# Exploring side-chain changes in a minibinder for a histidine kinase

The target is a histidine kinase, or possibly one domain of it, from a Spirochaetota bacterium. Its binding site spans several helices, nearby loops and an exposed strand. The 83-residue binder has two helices joined by a long, acidic segment that contains a short strand.

Target sequence: MTIDEAINLNKPIIIKAYSVSESIEHYIKLVLAKILQKHNCEVLLIPLYTAVKELVVNAVKANQKFIYFEGKKSYESVFFDSEKALQLFRLEMTRSDAKYLDTLARKNDLHALTTITVIDKKLCIDVENPTPMNETERDAVAKKLKIAQQCEDITDYFLQAEEDDYKEGAGLGLVLITMMLKGMGLTQSNFIIDSDYEKTIASIIVPLTQATLQEYQKRISETTPKIA

Starting binder sequence: MDFRIIFQRLINLYANAVFYVDDYYDDYDDDDDDFNNVIDDDDDDDDDDDDRDEERREAYSALRKLFVAMMRFLIRLLRRERR

Predicted complex (target, then binder):
């Protein structure tokens, strides 16, 4: 069965990644492009690819963070300074041979699993990784999603969010995805993050309708600089 | 100053930059492959592509750092104007 055949039959397409390689990026673009073309929504490709890449990069990094801390020292949630822990991890990631984390993730079967499906003309994208969020991470995500649910636009969100939420880019991935979805006339109900003790799943649901397409095209027109 | 439009323009520029940094590779036409609904990251030795993958990750990281810095600057400006 080819990718084209699977898309024509609305079969789920699963992309399994231990790292964000050129091959993985290619197949995410290819599958999204083919689905969007089938539904006459090709203009949505760039924002949707950007959102999915953010989710997959975050899933891969979460897996690498999990294996990094299990391989170094016991992780004490109460007394561990998560800001310093993240700085140490980021310093390790700047090493020229950080590919060993890719290898360790593969050895321990810590994959990012992206499932792309069309159900009832809705594009459903799930990014799953077999590493749970800790209590601090869950609380931070829940707080940000609650604020985003209450806000009508992004300026309201930033006026309510604390400055520390964006230190070193933390939390801006959620803002990016939220802005992409709002640009399509969608809400926080179209972006769900769920975690249990074993895994984390982030989900995007996009109706492939004329209303979605028209709202996005309107948003682009309003924000594109005019050329005389 | 209309911050909503400025934020949206920055996000649009970032999304376009990310998309075109990640080149589409035509040699991966898989229409003839036996596909079982799973695309796996193969454990083959792609040493020829390691330098290209590192450049792509560095370019993405640089773009993301620039985006974060500009977003934080705009957020601080927004908050100062609301005082």
């Amino acid at each position: 069965m080819t990718i084209d055949e699977a898309i024509n039959l609305n079969k789920p397409i699963i992309i399994k990644a231990y790292s964000v390689s050129e091959s993985i990026e290619h197949y995410i673009k290819l599958v999204l492009a083919k689905i969007l073309q089938k539904h006459n929504c090709e203009v949505l490709l760039i924002p949707l690819y950007t959102a999915v890449k953010e989710l997959v990069v975050n899933a891969v990094k979460a897996n690498q963070k999990f294996i990094y801390f299990e391989g170094k020292k016991s992780y004490e949630s109460v007394f561990f300074d998560s800001e310093k822990a993240l700085q140490l991890f980021r310093l390790e990631m700047t090493r020229s041979d950080a590919k060993y984390l890719d290898t360790l993730a593969r050895k321990n079967d810590l994959h990012a699993l992206t499932t792309i499906t069309v159900i009832d003309k809705k594009l459903c994208i799930d990014v799953e990784n077999p590493t749970p969020m800790n209590e601090t991470e869950r609380d931070a995500v829940a707080k940000k999603l609650k604020i985003a649910q209450q806000c009508e636009d992004i300026t309201d969100y930033f006026l309510q969010a604390e400055e520390d939420d964006y230190k070193e880019g933390a939390g801006l991935g959620l803002v990016l995805i939220t802005m992409m979805l709002k640009g399509m006339g969608l809400t926080q109900s179209n972006f769900i993050i769920d975690s249990d003790y074993e895994k984390t799943i982030a989900s995007i649901i996009v109706p492939l309708t004329q209303a979605t397409l028209q709202e996005y095209q309107k948003r682009i027109s309003e924000t594109t600089p005019k050329i005389a | 100053m209309d911050f909503r439009i400025i934020f949206q323009r920055l996000i649009n520029l970032y999304a376009n930059a990310v998309f075109y940094v990640d080149d589409y590779y035509d040699d991966y036409d898989d229409d003839d492959d036996d596909f079982n609904n799973v695309i796996d990251d193969d454990d083959d030795d792609d040493d020829d592509d390691d330098d290209r993958d590192e450049e792509r990750r560095e370019a993405y990281s640089a773009l993301r750092k620039l985006f974060v810095a500009m977003m934080r600057f705009l957020i601080r400006l927004l908050r100062r104007e609301r005082r």

All structures and outcomes here are computed, and none has been checked in the laboratory. Each mutant changes binder residues and is compared with the working design, the best one so far.

## Asp40Glu and Asp43Pro

Asp40, in the binder's strand, rests against the target's Lys16, while Asp43, in the following loop, forms a salt bridge with the target's Arg106. The modeled complex suggests that these changes tighten binding, and this mutant becomes the working design.

Glu40 adds a salt bridge to Lys16, and Pro43 gives up its bridge but still touches Arg106. Glutamate's reach or proline's stiffening of the loop may help, though their contributions cannot be separated.

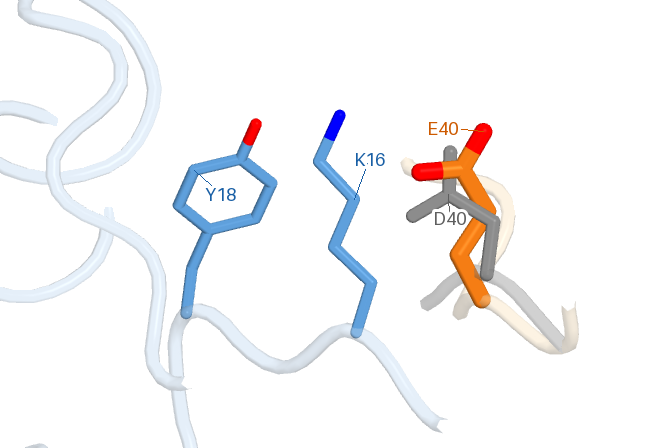
Asp40Glu beside the target's Lys16 and Tyr18, with the old side chain gray, the new one orange and target residues blue. Each close-up shows one of several predicted models, with close polar atoms joined by dashes; the text counts only contacts that most of the models share.

## Ala15His and Ile75Val

Ala15, in the first helix, touches the target's Thr50 and hydrogen-bonds to it through the backbone. Ile75, in the second, lies against the target's Phe158 and Tyr166. Predicted affinity decreases, so both changes are dropped.

His15 also reaches the target's Pro47, and Val75 keeps both aromatic partners, but binder Tyr14 and Val68 lose hydrophobic contacts. Extra bulk at 15 or reduced bulk at 75 may unsettle the helices.

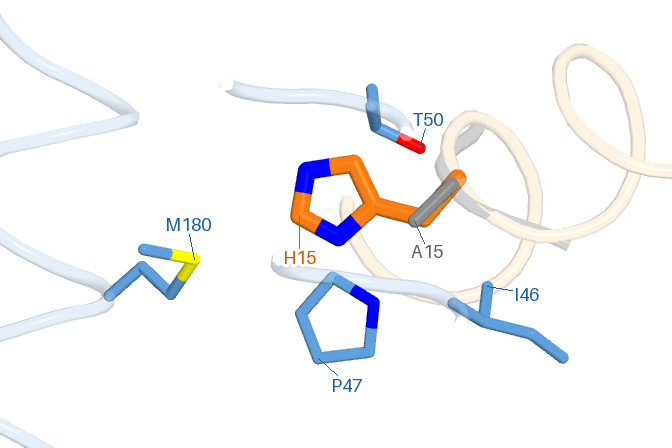
Ala15His near the target's Ile46, Pro47, Thr50 and Met180.

## Asp33Glu and Ile75Asn

Loop residue Asp33 makes a backbone hydrogen bond with the target's Met1, and Ile75 sits against the target's Phe158 and Tyr166. If you make these changes, predicted binding goes down sharply.

The model cannot place this mutant reliably. A polar amide on an aromatic patch is the likelier problem, since Asp33Glu preserves charge.

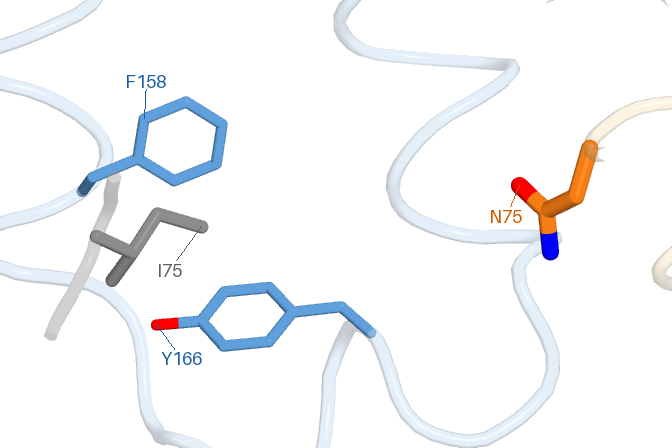
Ile75Asn overlaid on the earlier pose, beside the target's Phe158 and Tyr166.

## Pro43His and Leu78Ile

Pro43 touches the target's Arg106, and Leu78, late in the second helix, touches the target's Thr155 and Leu159. Introducing these changes lowers predicted affinity.

His43 finds no lasting partner, and Ile78 retains only Leu159. Either loss could matter; isoleucine branches closer to the backbone and may fit less well than leucine.

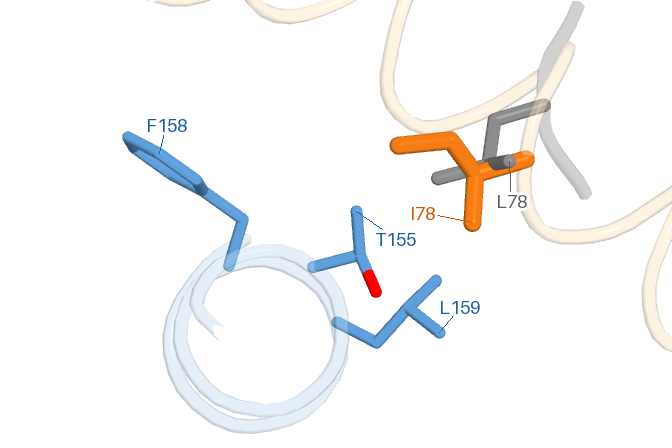
Leu78Ile near the target's Thr155, Phe158 and Leu159.

## Ala15His and Leu78Ile

Here the residues replaced are Ala15, facing the target's Thr50, and Leu78, against the target's Thr155 and Leu159. The modeled complex suggests that the combination loosens binding.

His15 loses the backbone hydrogen bond, Ile78 again misses Thr155, and binder Val68 and Met71 leave the target's Leu172. Both changes have now featured twice in predicted losses, although neither has been tried alone.

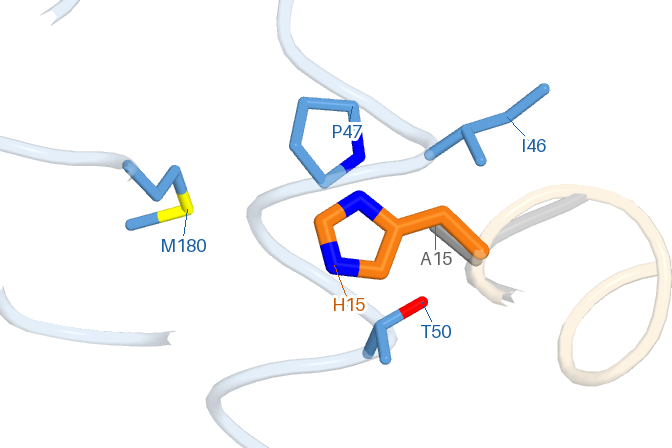
Ala15His among the target's Ile46, Pro47, Thr50 and Met180.

## Asp22Glu and Arg64Glu

Asp22, in the first helix, sits near the target's like-charged Glu25. Arg64, in the second, forms a salt bridge with the target's Glu54 and a hydrogen bond to its Gly169 backbone. Computed affinity decreases.

Glu22 bridges to the target's Lys29 and Lys53 but stays near Glu25. Glu64 loses both of arginine's interactions, and this charge reversal plausibly outweighs any gain.

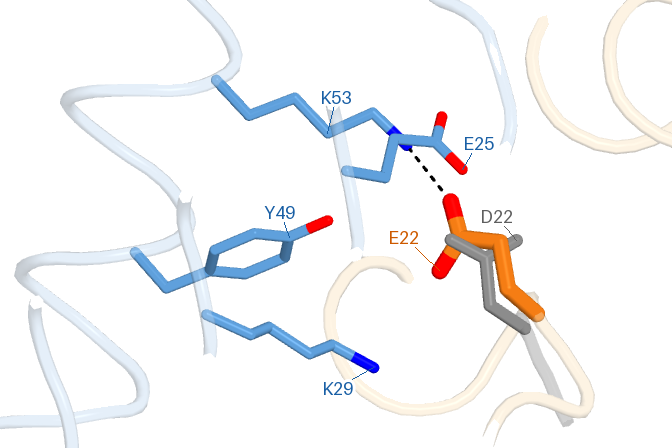
Asp22Glu with the target's Glu25, Lys29, Tyr49 and Lys53.

## Ile5Val and Asp33Val

Ile5, in the first helix, only grazes the target's Glu222, while Asp33 bonds through its backbone to the target's Met1. If you make these changes, predicted binding stays about level, and the working design stands.

Val5 remains peripheral. Val33 keeps the backbone bond and adds packing with Met1, while binder Phe35 loses several contacts. Position 33 apparently does not need a charge.

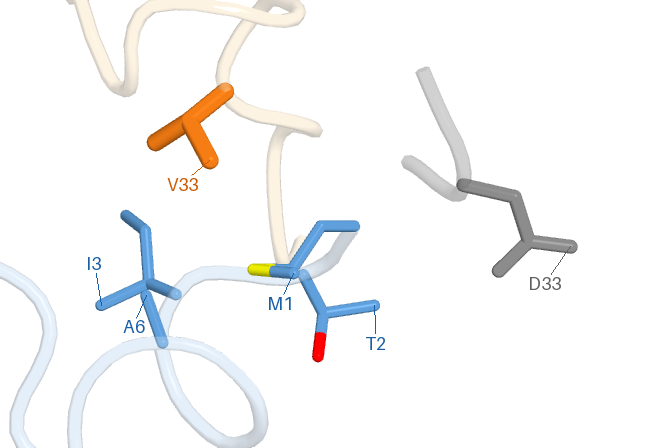
Asp33Val near the target's Met1, Thr2, Ile3 and Ala6, with the old binder overlaid on the new pose.

## Asp31Ser and Val68Ala

Loop residue Asp31 touches the target's Thr2, close to its negatively charged Asp4. Val68, in the second helix, meets the target's Gly169 and Leu172. Introducing these changes roughly preserves predicted affinity, so they are not kept.

Ser31 hydrogen-bonds to the target's Ile3 backbone, Asp4 and Lys34, whereas Ala68 hardly reaches valine's partners. Relieved repulsion may offset lost packing.

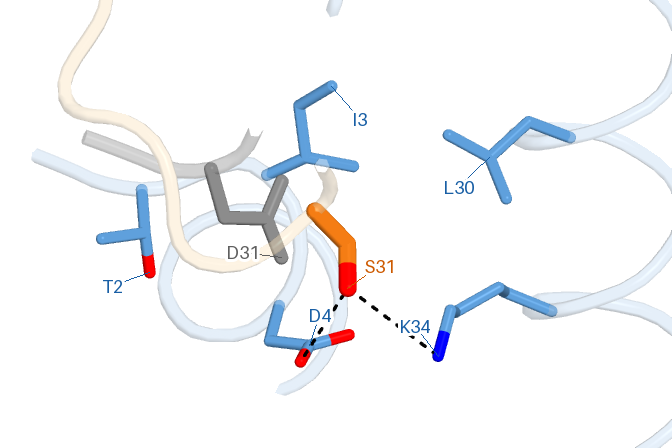
Asp31Ser with the target's Thr2, Ile3, Asp4, Leu30 and Lys34.

## Glu58Met and Arg72Gln

Both residues lie in the second helix, where Glu58 brushes the target's Ser96 and Arg72 its Tyr166 and Lys167. The modeled complex suggests little change in binding, and the working design stays.

Met58 has no consistent contact. Gln72 gains a hydrogen bond to the Tyr166 backbone, but binder Tyr60, Arg64 and Arg79 lose hydrogen bonds, perhaps canceling the benefit.

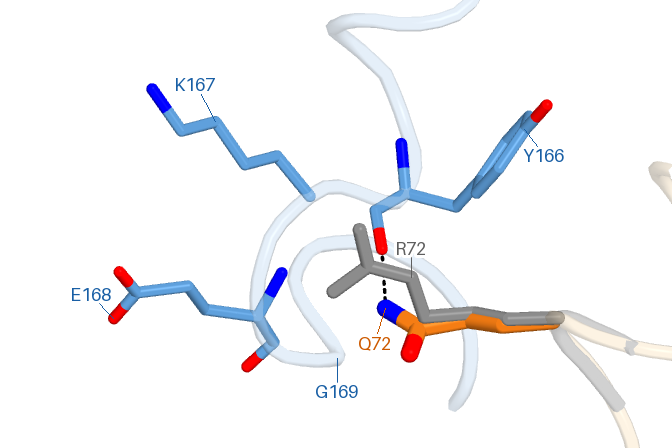
Arg72Gln beside the target's Tyr166, Lys167, Glu168 and Gly169.

## Arg72Ala and Glu81Ala

Arg72 skims the target's Tyr166 and Lys167, and Glu81, near the binder's end, has no regular partner. Predicted affinity is essentially maintained, and neither change is adopted.

Neither alanine engages the target, so the original side chains probably contribute little.

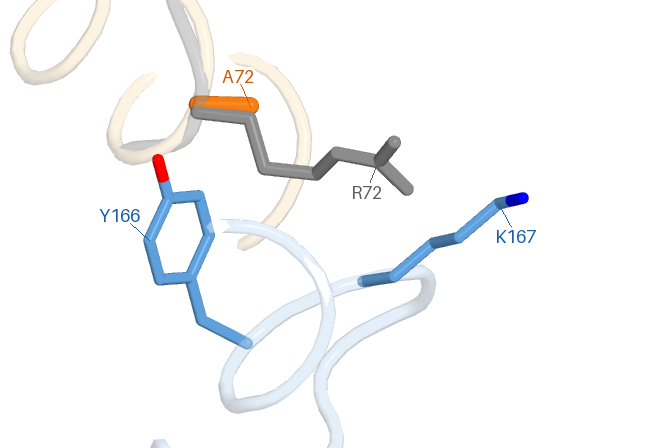
Arg72Ala near the target's Tyr166 and Lys167.

## Asn12Phe and Ala15Val

In the first helix, Asn12 lightly touches the target's Thr223, and Ala15 sits against its Thr50. If you make these changes, predicted binding goes down.

Phe12 finds no stable contact, while Val15 keeps Thr50 and adds the target's Ile46. The contacts do not explain the decline, though crowding at 15 would also fit the histidine mutants.

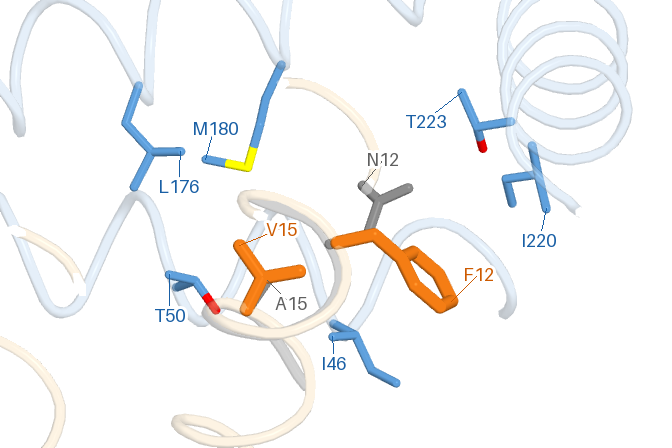
Asn12Phe and Ala15Val with the target's Ile46, Thr50, Leu176, Met180, Ile220 and Thr223.

## Glu40Lys and Arg56Leu

Glu40 forms a salt bridge with the target's Lys16. Arg56, in the second helix, bridges to the target's Glu22 and Glu25. Introducing these changes leaves predicted affinity much as it is, and the working design stays.

Lys40 scarcely meets Lys16, while Leu56 lies against both glutamates. These salt bridges appear dispensable, which cautions against crediting the first mutant's gain to the Glu40 bridge.

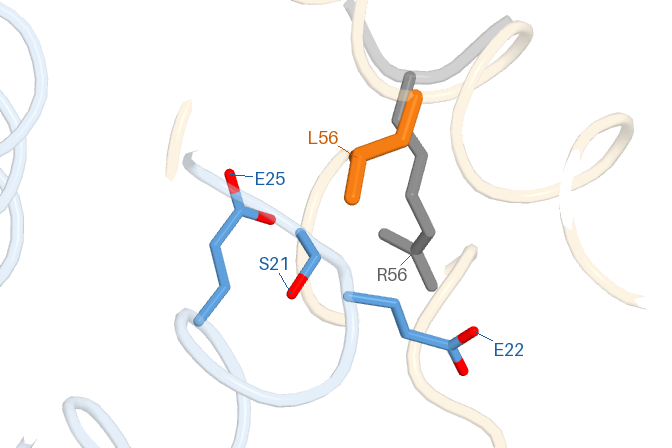
Arg56Leu beside the target's Ser21, Glu22 and Glu25.

## Ile11Ala and Tyr28Lys

Ile11, in the first helix, contacts the target's Leu176, and loop residue Tyr28 contacts its Leu30. The modeled complex suggests that these changes greatly loosen binding.

No dependable pose emerges. Both changes remove hydrophobic bulk from beside a leucine, and either could be responsible.

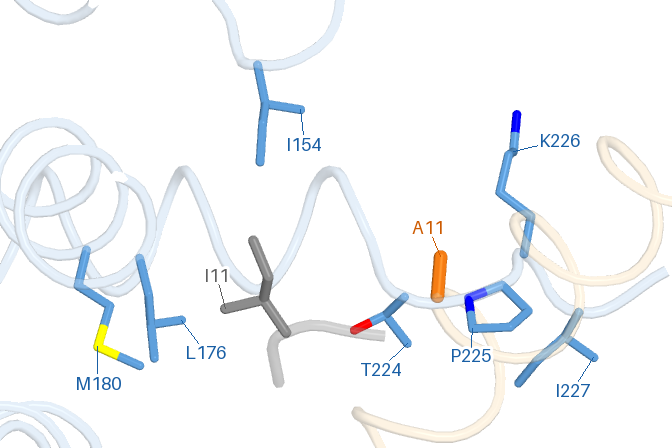
Ile11Ala overlaid on the earlier pose, near target residues including Ile154, Leu176 and Met180.

## Tyr14Gly and Val38Ile

Tyr14, in the first helix, spans the target's Thr50 and Leu176, while Val38, in the strand, rests on its Ile14. Predicted affinity decreases steeply.

The binder's placement becomes uncertain. Glycine removes a large ring and tends to destabilize helices, making it a stronger suspect than the conservative Val38Ile.

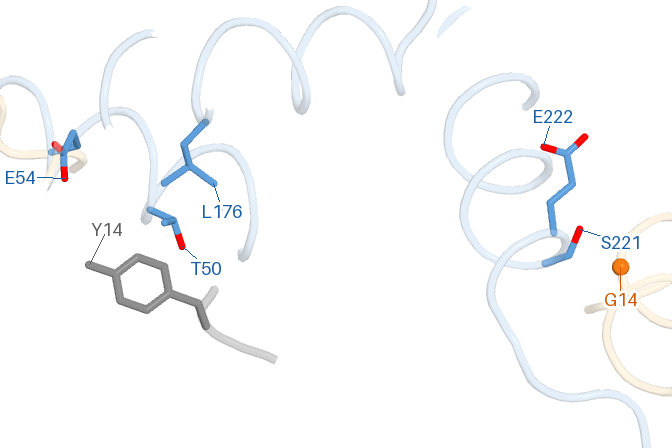
Tyr14Gly overlaid on the earlier pose, near target residues including Thr50, Glu54 and Leu176.

## Gln8Asn and Arg82His

Gln8, in the first helix, touches the target's Thr223, and Arg82, ending the second, touches its Leu159. If you make these changes, predicted binding stays put, as does the working design.

Both replacements keep their partners, suggesting that these contacts tolerate shorter side chains.

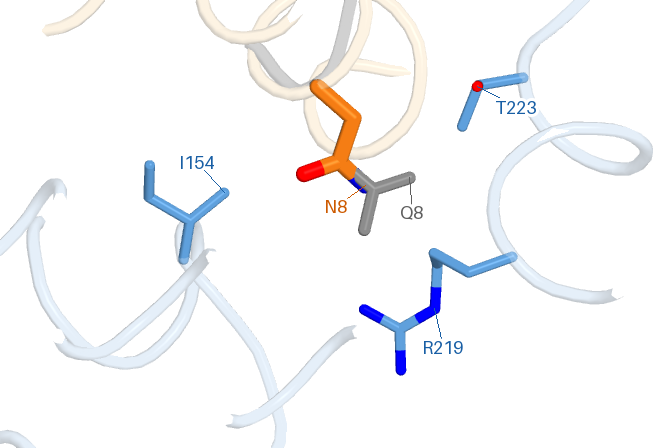
Gln8Asn with the target's Ile154, Arg219 and Thr223.

## Phe7Lys and Phe67Leu

Phe7, in the first helix, nestles against the target's Ile154, Thr155 and Phe158. Phe67, in the second, just reaches the target's Leu176. Introducing these changes greatly lowers predicted affinity.

The binder adopts a different pose, with Lys7 bridging to the target's Asp196 and Glu198 and Leu67 making no sustained contact. A charge probably cannot replace the ring on that largely hydrophobic patch.

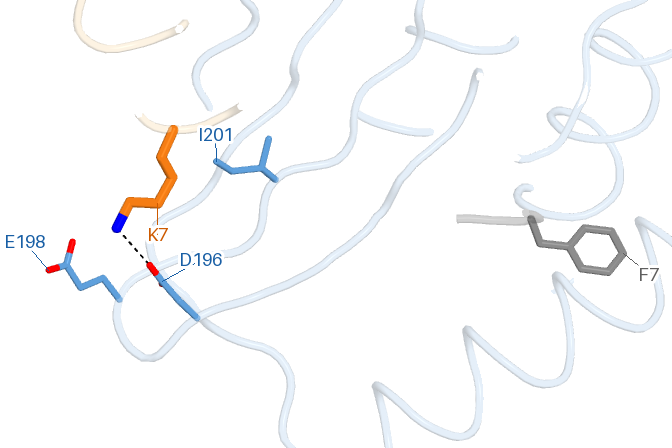
Phe7Lys near the target's Asp196, Glu198 and Ile201, with the old binder overlaid on the new pose.

## Asp26Ala and Phe35Asp

Both positions lie in the long loop. Asp26 has no fixed partner, whereas Phe35 touches the target's Thr2, Ile3, Ala6 and Ile13 and bonds to its Met1 backbone. The modeled complex suggests that these changes tighten binding, and this mutant becomes the working design.

Ala26 grazes the target's Glu22. Asp35 hydrogen-bonds to the target's Tyr27 and Ile3 backbone. The loop may settle better with these polar contacts, or benefit from losing a negative charge near Glu22.

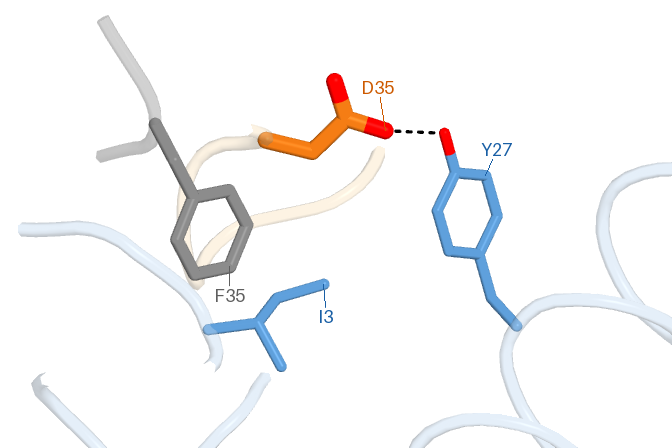
Phe35Asp beside the target's Ile3 and Tyr27, with the old binder overlaid on the new pose.

## Arg56Ser and Arg82His

Arg56 now lies along the target's Ser21, Glu22 and Glu25, bridging to Glu25 and bonding to the target's Val20 backbone. Arg82 touches the target's Leu159. Computed affinity decreases markedly, so the working design stays.

Ser56 makes only a hydrogen bond to Glu25, His82 keeps Leu159, and binder Asp35 loses its hydrogen bonds. Since Arg82His was tolerated earlier, serine is the likelier cause. Leucine was also tolerated at 56, albeit in the previous working design, so bulk may matter more than charge.

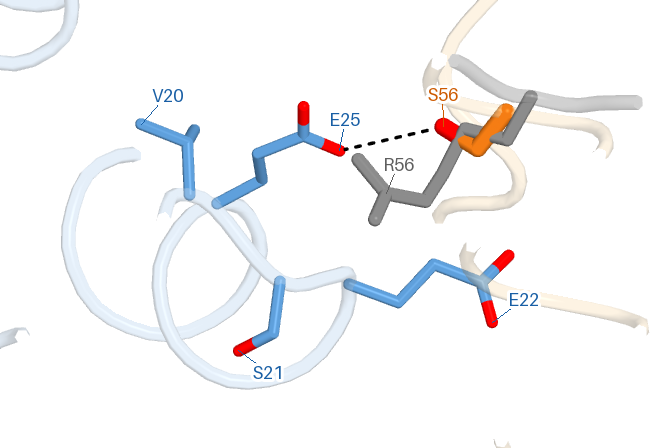
Arg56Ser with the target's Val20, Ser21, Glu22 and Glu25.

## The resulting design

The best design carries Asp26Ala, Phe35Asp, Asp40Glu and Asp43Pro. It is predicted to bind far better than the starting binder, with a confidently modeled interface.

Final binder sequence: MDFRIIFQRLINLYANAVFYVDDYYADYDDDDDDDNNVIEDDPDDDDDDDDRDEERREAYSALRKLFVAMMRFLIRLLRRERR

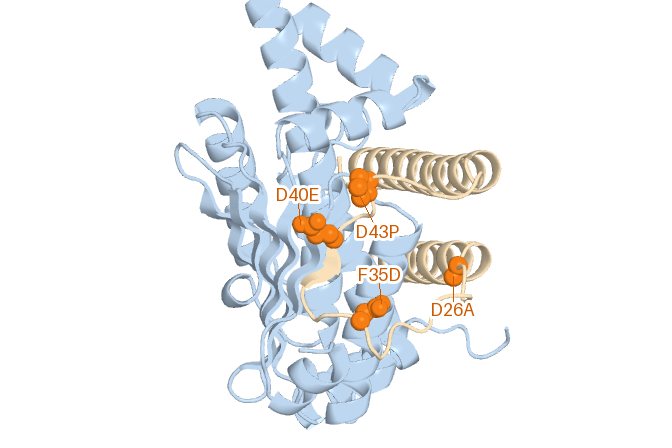
The whole final complex, with the target pale blue, the binder pale orange and side chains that differ from the start as orange spheres.

## What this target wants from a binder

The predictions favor large hydrophobic side chains on the binder's helices: Phe7, Ile75 and Leu78 around the target's Phe158 and Leu159, and Ile11 and Tyr14 against its Leu176. Binder Phe19, never varied, covers the target's Leu45, Ile46 and Tyr49. They also favor a small residue at 15, a sizable one at 56, and Arg64 opposite the target's Glu54.

In the connecting segment, they favor backbone pairing with the target's Ile14 to Lys16 strand, Ala26 together with Asp35, and Glu40 together with Pro43. Binder positions 5, 33, 58, 72 and 81 look permissive.

Because changes come in pairs, individual effects remain inferences. With that caution, the models argue against polar, charged or tiny residues at the main hydrophobic positions, as well as extra bulk at 15, serine at 56, a negative charge at 64 and isoleucine at 78.